The target was the nucleotidyltransferase substrate binding protein from Marinilactibacillus.

Target sequence: MTHPKEIRWKLRYTDFDRAFRQLAEGIQRYHSESFDKLLLEGIIHRFEYTFELTCKTLKDYLESKGELVRSPKSVIKKSFEYEFLENGTLWIDMLNDRNLLSHTYDEKTFKEAFDKILNQYYPAIQKVHHKLEGLYNE

Starting minibinder sequence: SDEEKIKEIIELIEEMIKIAPEELKPKLERLYNYVKKKGVKISIVALQIAVDYLKNQIFKDDPEIRKLLQKILDIVQ

Backbone model:
């Protein structure tokens, strides 16, 4: 049975899926190319956009299940309760880091933040993408 | 040819540098140097990542520069 809110999260998912695949492509390219700060800034931009759409898709999904979630933190908390997220603390960290490009960082701090995207944040989003892809195809 | 595409891209970047706000010219100069350094060996994906970032975040409120950045994307499509 198709529900208007069910249609909404699935439409949002298609935007999230496209953003996620672009982020994945950028990370794959990063591993095959020499370091360039403009390229890294571009990948961070794709991460920030993908994270935004992850949260919006999860919000729309939760609302389709009757949940009332109005803030990013409430979306994360409820998504953890629904078992979309394996590490709630990591997702709160990600929320705090969603504006990396708007902050001034020294070179060391910038590299540490980028490494966190590669090694922690992207794998976490990838797991959510996999789960939502399964639900989308039901 | 690939050489002609690179030449067109460089010309578009030069045009953008001429009209961009002074504080944002360095971002376009980095793109220029990247394209000049790589030439025909440039990764299309890496170029798209950089141009999308410039178009959608740095110059999001500049319709003229956004149009020129889109032309670069159209060339490499």

All structures and outcomes described here came from computational prediction, and none was measured.

## Step 1: Arg30 and Ala46

The starting binder served as the first template, the design to beat, and received p.Arg30Lys/p.Ala46Lys. Arg30, in helix 2, had grazed target Asp36, Lys37 and Leu38, while Ala46, in helix 3, had rested against target Leu39. The variant underperformed in silico and could not be placed reliably on the target. A long, charged lysine may have been ill suited to the spot beside that leucine.

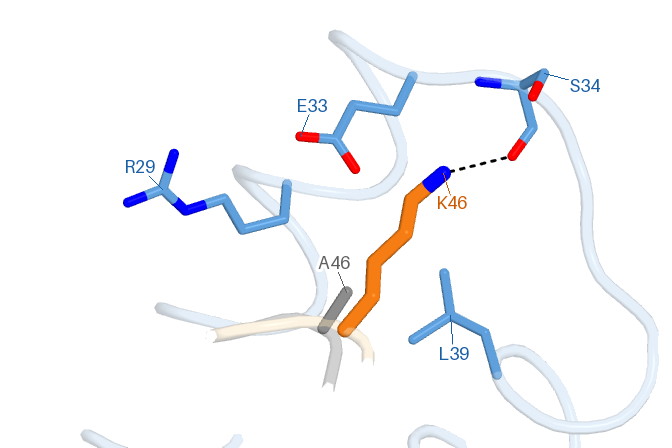
The p.Ala46Lys site is shown near target Arg29, Glu33, Ser34 and Leu39, with the old side chain gray, the new one orange and target residues blue. Throughout, dashed lines are the polar contacts of just the one model drawn; only those that persist from model to model count as bonds in the text.

## Step 2: Ser43, Tyr53 and Leu54

The replacements were p.Ser43Ile/p.Tyr53Ile/p.Leu54Ala. Loop residue Ser43 had hydrogen-bonded to target Arg29. In helix 3, Tyr53 had lain across target Leu38, Glu41, Gly42, His45 and Leu101, and Leu54 had brushed Leu38. This combination underperformed severely in silico. No dependable complex emerged, plausibly because isoleucine could neither cover the tyrosine's broad footprint nor supply the serine's hydroxyl.

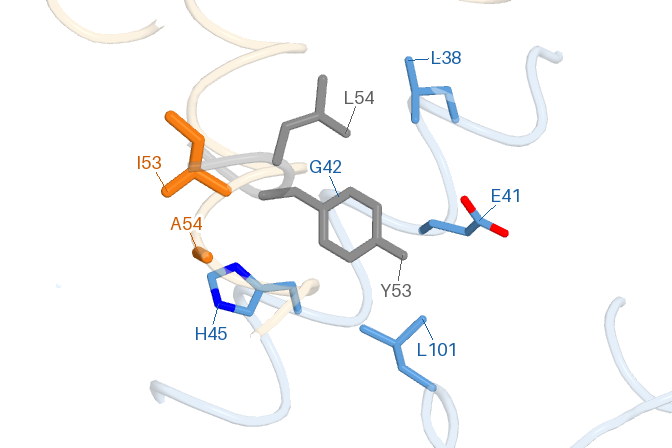
The p.Tyr53Ile/p.Leu54Ala sites are overlaid on the template's pose beside target Leu38, Glu41, Gly42, His45 and Leu101.

## Step 3: Lys71

The replacement p.Lys71Glu reversed a helix 4 charge that had made no stable contact with the target. In silico, the variant roughly matched the template and was not retained. Glu71 also stayed off the interface, and binder Tyr53 lost its contact with target Leu101 at no evident cost.

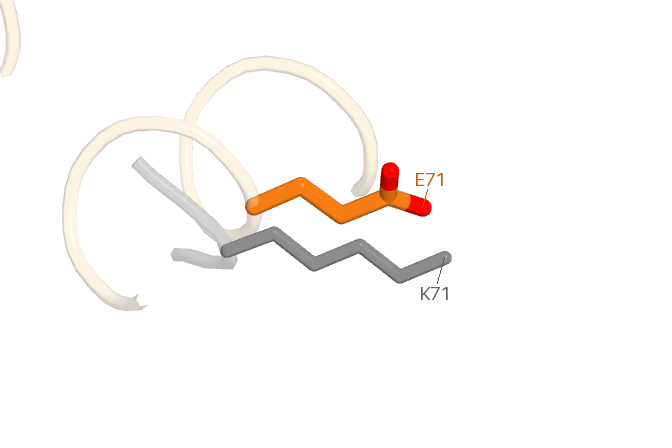
The p.Lys71Glu site is shown with no target residue close enough to draw.

## Step 4: Ala46, Tyr53 and Leu54

In p.Ala46Leu/p.Tyr53Thr/p.Leu54Phe, the alanine facing target Leu39 and the leucine skimming target Leu38 were enlarged, while the tyrosine spanning five target residues was shortened. The result underperformed by a wide margin in silico, with no credible binding arrangement. Loss of the aromatic ring or crowding at the other two sites could have been responsible.

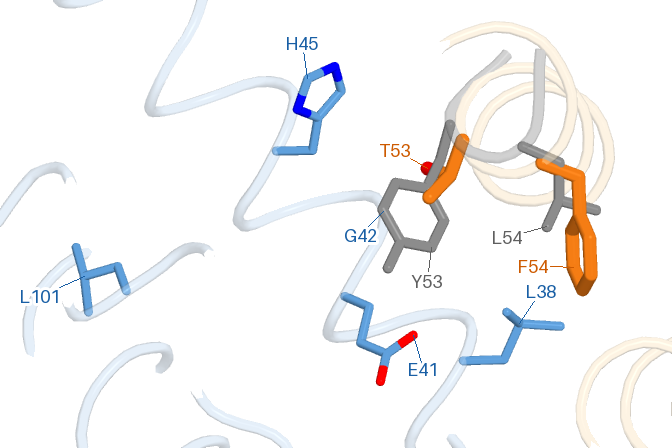
The p.Tyr53Thr/p.Leu54Phe sites appear with target Leu38, Glu41, Gly42, His45 and Leu101.

## Step 5: Leu31, Ile49 and Asp52

Next came p.Leu31Phe/p.Ile49Phe/p.Asp52Asn. Leu31, in helix 2, had met target Leu38. In helix 3, Ile49 had nestled against target Gly26, Gly42, Ile43 and Arg46, and Asp52 had formed a salt bridge with Arg46. The variant greatly underperformed in silico, and its position was uncertain. The rings may have overfilled spaces suited to aliphatic side chains, while asparagine lacked the charge for the bridge.

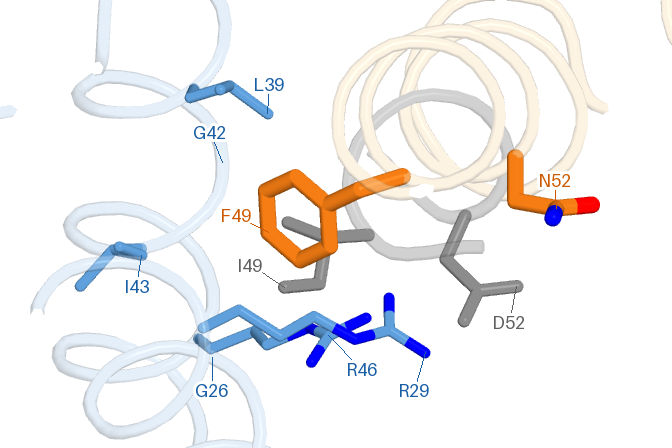
The p.Ile49Phe/p.Asp52Asn sites are drawn with target Gly26, Leu39, Gly42, Ile43 and Arg46.

## Step 6: Ala46

Here p.Ala46Lys was tested alone, at the contact with target Leu39. It underperformed heavily in silico and gave no trustworthy complex. This replacement was therefore sufficient to disrupt the modelled interface. Together with the leucine of step 4, it suggested that the site had little room beyond a methyl group.

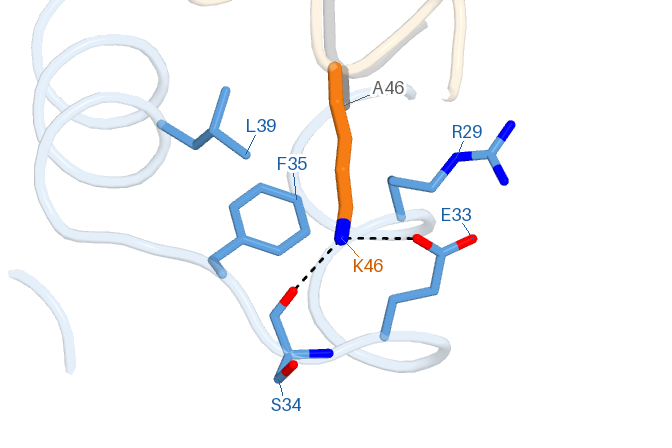
The p.Ala46Lys site is shown among target Arg29, Glu33, Ser34, Phe35 and Leu39.

## Step 7: Val51, Gln57 and Lys71

Of the residues changed by p.Val51Ala/p.Gln57Met/p.Lys71Glu, only Gln57, in helix 3, had steadily touched the target, at His45. The variant outperformed the template in silico and succeeded it. Met57 kept the His45 contact and added target Leu101, as might be expected of a flexible, nonpolar side chain. Ala51 and Glu71 made no lasting contact. Glu71 alone had been neutral, but the contributions of Met57 and Ala51 were not separated.

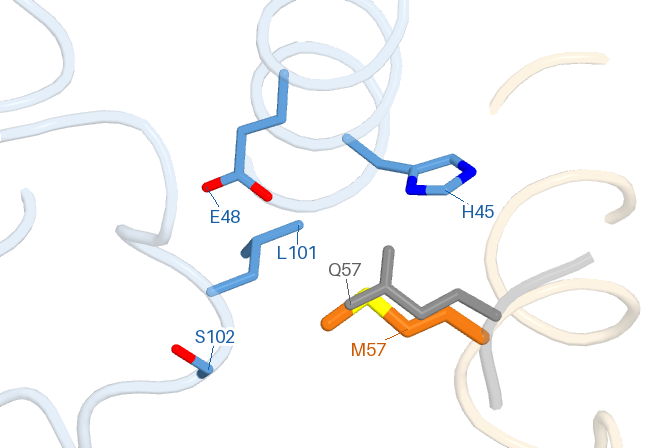
The p.Gln57Met site appears beside target His45, Glu48, Leu101 and Ser102.

## Step 8: Lys27 and Asp52

The pair p.Lys27Arg/p.Asp52Ala altered two salt bridges, from helix 2 Lys27 to target Glu41 and from Asp52 to target Arg46. In silico it underperformed drastically, leaving the binding mode unresolved. Arginine preserved a charge and alanine removed one, making the second bridge the likelier source of the loss.

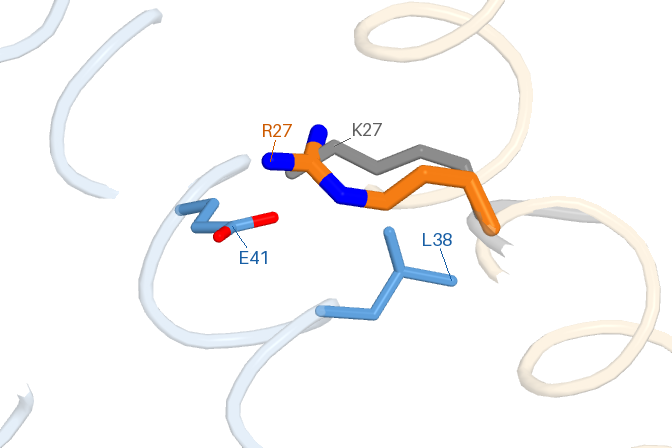
The p.Lys27Arg site is drawn with target Leu38 and Glu41.

## Step 9: Ala50

The replacement p.Ala50Ser added a hydroxyl to a helix 3 residue lying against target Leu38. This design underperformed in silico. Ser50 still touched Leu38, but probably paid a price for holding a polar group against a hydrophobic surface.

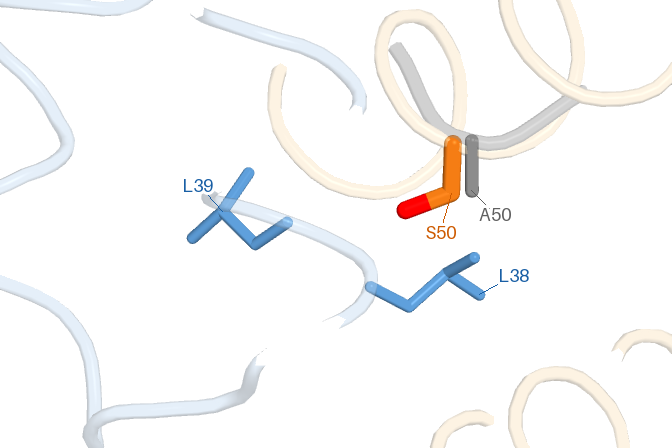
The p.Ala50Ser site is shown next to target Leu38 and Leu39.

## Step 10: Gln48

Gln48, in helix 3, had only just reached target Arg46 before p.Gln48Ile was introduced. The variant underperformed the template in silico. Ile48 made the same marginal contact, so the contacts offered no clear explanation, although a polar residue may have suited this edge better.

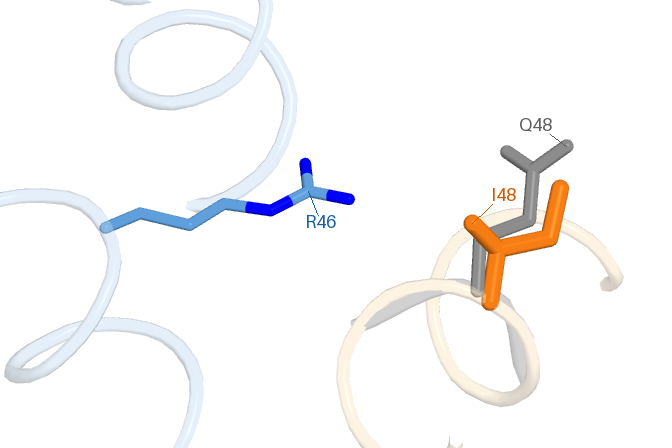
The p.Gln48Ile site appears with target Arg46.

## Step 11: Tyr34

With p.Tyr34Val, helix 2 gave up a ring that had leaned on target Asp36 and Leu39. The change underperformed in silico. Val34 lost Leu39 and scarcely reached Asp36, apparently being too short to cover this patch.

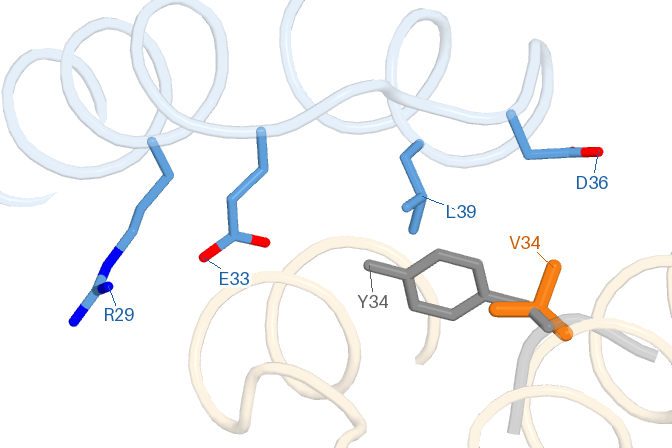
The p.Tyr34Val site is drawn with target Arg29, Glu33, Asp36 and Leu39.

## Step 12: Lys41

The replacement p.Lys41Gly fell in the loop before helix 3, where the lysine had no persistent target contact. It outperformed the template in silico and was carried forward. Gly41 made no steady contact either, so the interface did not explain the gain. Glycine may have eased the turn between the helices.

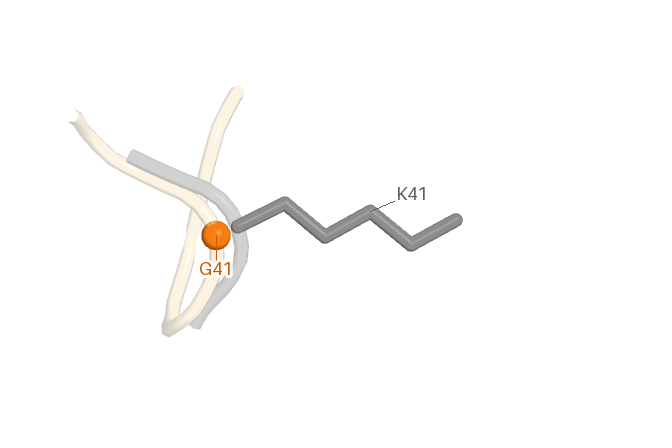
The p.Lys41Gly site is shown with no target residue in drawing range.

## Step 13: Met16 and Val45

The pair p.Met16Ala/p.Val45Ser changed a helix 1 methionine away from the interface and a helix 3 valine resting on target Glu25. The variant underperformed sharply in silico. Ser45 gained a hydrogen bond to Glu25, but binder Tyr34, Lys38 and Ile49 lost contacts with target Asp36, Glu33 and Leu39, respectively. Either truncation could have loosened the packing that positioned these residues.

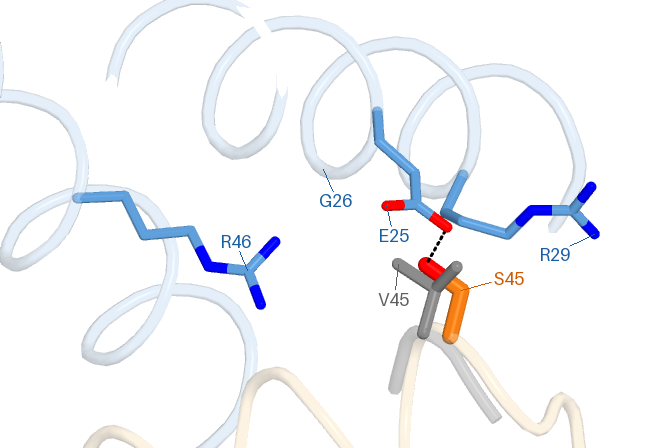
The p.Val45Ser site appears among target Glu25, Gly26, Arg29 and Arg46.

## Step 14: Arg30 and Val45

In p.Arg30Asn/p.Val45Ser, the valine facing target Glu25 was changed alongside Arg30, which in this template formed a salt bridge with target Asp36 and touched Leu38. Again the design underperformed substantially in silico, this time without a reliable placement. Asparagine could not sustain the bridge, and the recurrence of Ser45 cast suspicion on it too.

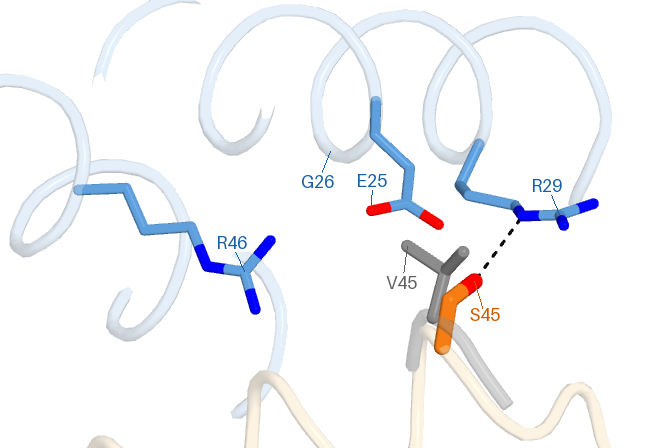
The p.Val45Ser site is drawn with target Glu25, Gly26, Arg29 and Arg46.

## Step 15: Ile49 and Asp52

The replacements p.Ile49Phe/p.Asp52Glu enlarged the isoleucine seated against target Phe35, Leu39, Gly42, Ile43 and Arg46, and lengthened the aspartate paired with Arg46. In silico, the variant underperformed by far and found no convincing fit. Because the charge was preserved, excess bulk or altered bridge geometry seemed the likely cause.

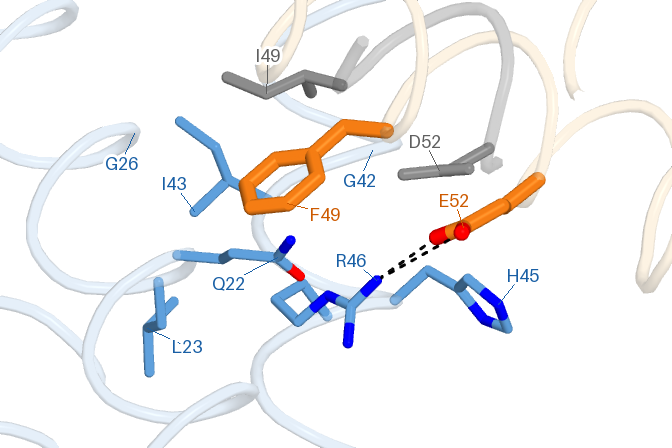
The p.Ile49Phe/p.Asp52Glu sites are shown with target Gly26, Gly42, Ile43, His45 and Arg46.

## Step 16: Asp2 and Leu24

Neither residue changed by p.Asp2Glu/p.Leu24Lys, in helices 1 and 2 respectively, had consistently touched the target. The pair outperformed the template in silico and became its successor. Both new residues stayed off the interface, while binder Ala46 and Leu54 lost contacts with target Leu39 and Leu38, respectively. The contacts did not account for the improvement, which may have arisen within the binder's own fold.

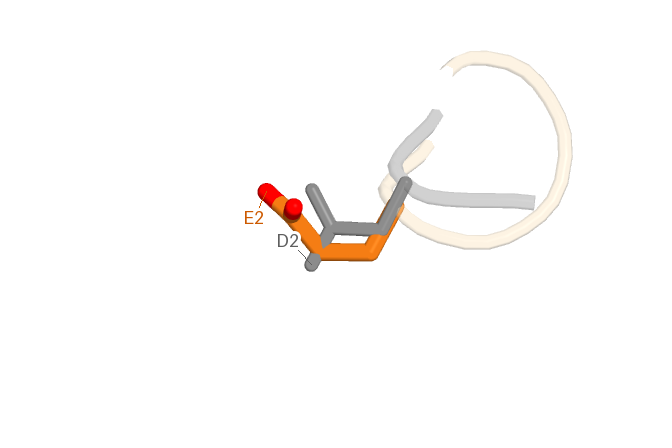
The p.Asp2Glu site appears with no target residue near enough to include.

## Step 17: Lys38 and Gln48

Before p.Lys38Arg/p.Gln48Phe, helix 2 Lys38 had lightly touched target Glu33 and Ser34, and Gln48 had skirted target Arg46. This variant underperformed in silico. Arg38 formed a salt bridge with Glu33, Phe48 lay against target Gln22 and Arg46, and binder Arg30 and Ser43 also gained contacts. However, binder Ile49 lost target Phe35, Leu39 and Arg46, suggesting that peripheral gains had come at the expense of central packing.

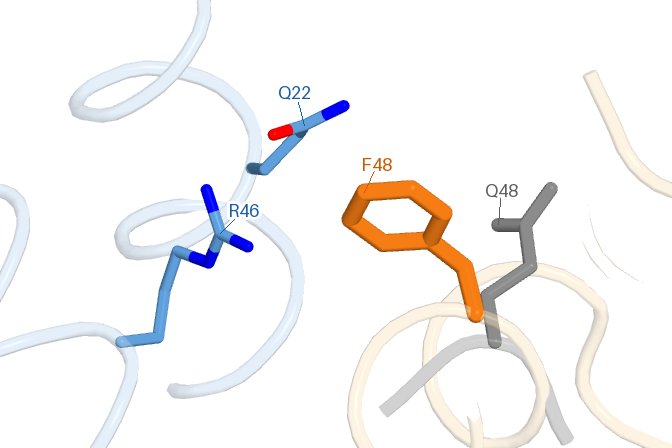
The p.Gln48Phe site is drawn beside target Gln22 and Arg46.

## Step 18: Arg30, Ile49 and Asn56

The set p.Arg30Gln/p.Ile49Glu/p.Asn56Ser affected the bridge to target Asp36, the packing against target Phe35, Leu39, Gly42 and Arg46, and a faint helix 3 contact with target His45, respectively. It underperformed dramatically in silico, yielding no well-defined complex. Placing a carboxylate in a largely nonpolar hollow while removing a salt bridge was a plausible cause.

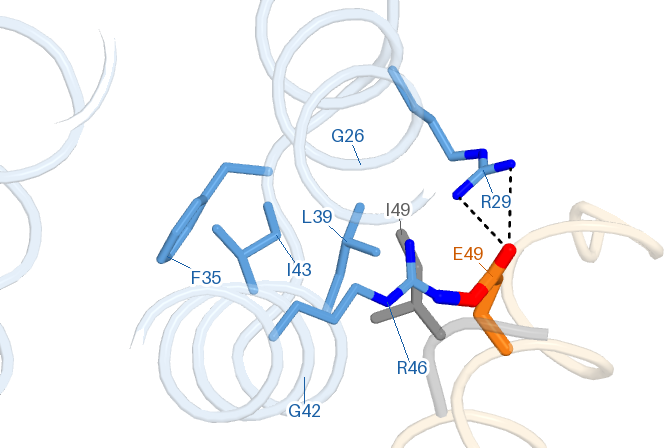
The p.Ile49Glu site is shown among target Phe35, Leu39, Gly42, Ile43 and Arg46.

## Step 19: Met57

The replacement p.Met57Phe exchanged the methionine touching target Leu101 for an aromatic residue. It underperformed in silico. Phe57 touched both target His45 and Leu101, while target Leu39 gained contact with binder Ala46 and lost it with Ile49. The rigid ring may have shifted helix 3 where methionine could adapt.

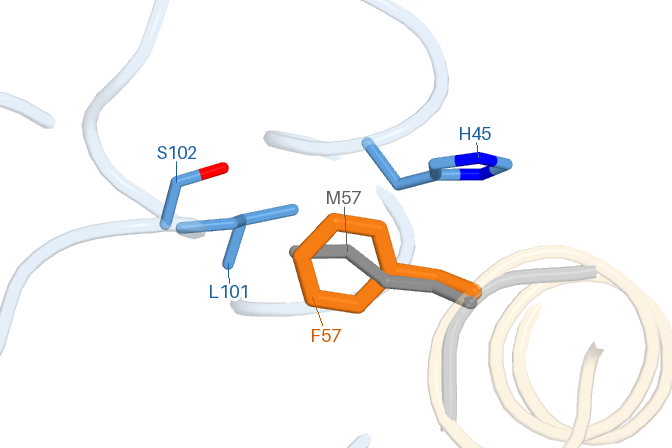
The p.Met57Phe site appears with target His45, Leu101 and Ser102.

## The resulting design

The step 16 design was the best overall. It far outperformed the starting binder in silico and had a confidently predicted interface. It carried p.Asp2Glu/p.Leu24Lys/p.Lys41Gly/p.Val51Ala/p.Gln57Met/p.Lys71Glu, of which only Met57 steadily touched the target.

Final sequence: SEEEKIKEIIELIEEMIKIAPEEKKPKLERLYNYVKKKGVGISIVALQIAADYLKNMIFKDDPEIRKLLQEILDIVQ

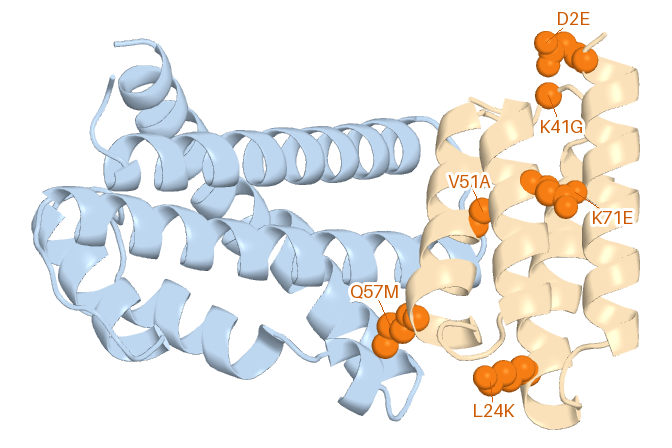
The final complex is shown with the target pale blue, the binder pale orange and side chains differing from the start as orange spheres.

## What the predictions favored

The predictions favored a close-fitting, largely nonpolar center on binder helix 3. Aliphatic Ile49 sat against target Phe35, Leu39, Gly42 and Arg46, and Val45 against target Glu25 and Arg29. Aromatic Tyr53 covered target Leu38, Gly42, His45 and Leu101 and hydrogen-bonded to Glu41, with flexible Met57 also reaching Leu101. From helix 2, Leu31 and the long Tyr34 covered target Leu38 and Leu39.

Complementary charges framed this center: binder Lys27 with target Glu41, Arg30 with target Asp36, and Asp52 with target Arg46. Binder Ser43 added a hydrogen bond to target Glu33, and glycine was favored nearby at binder position 41.

Single replacements argued against lysine at binder position 46, serine at 50, valine at 34, isoleucine at 48 and phenylalanine at 57. Combined replacements suggested, less conclusively, avoiding bulk or charge at 49, serine at 45, loss of the ring at 53 and disruption of the salt bridges. Extra peripheral contacts were not favored when Ile49 lost part of its packing.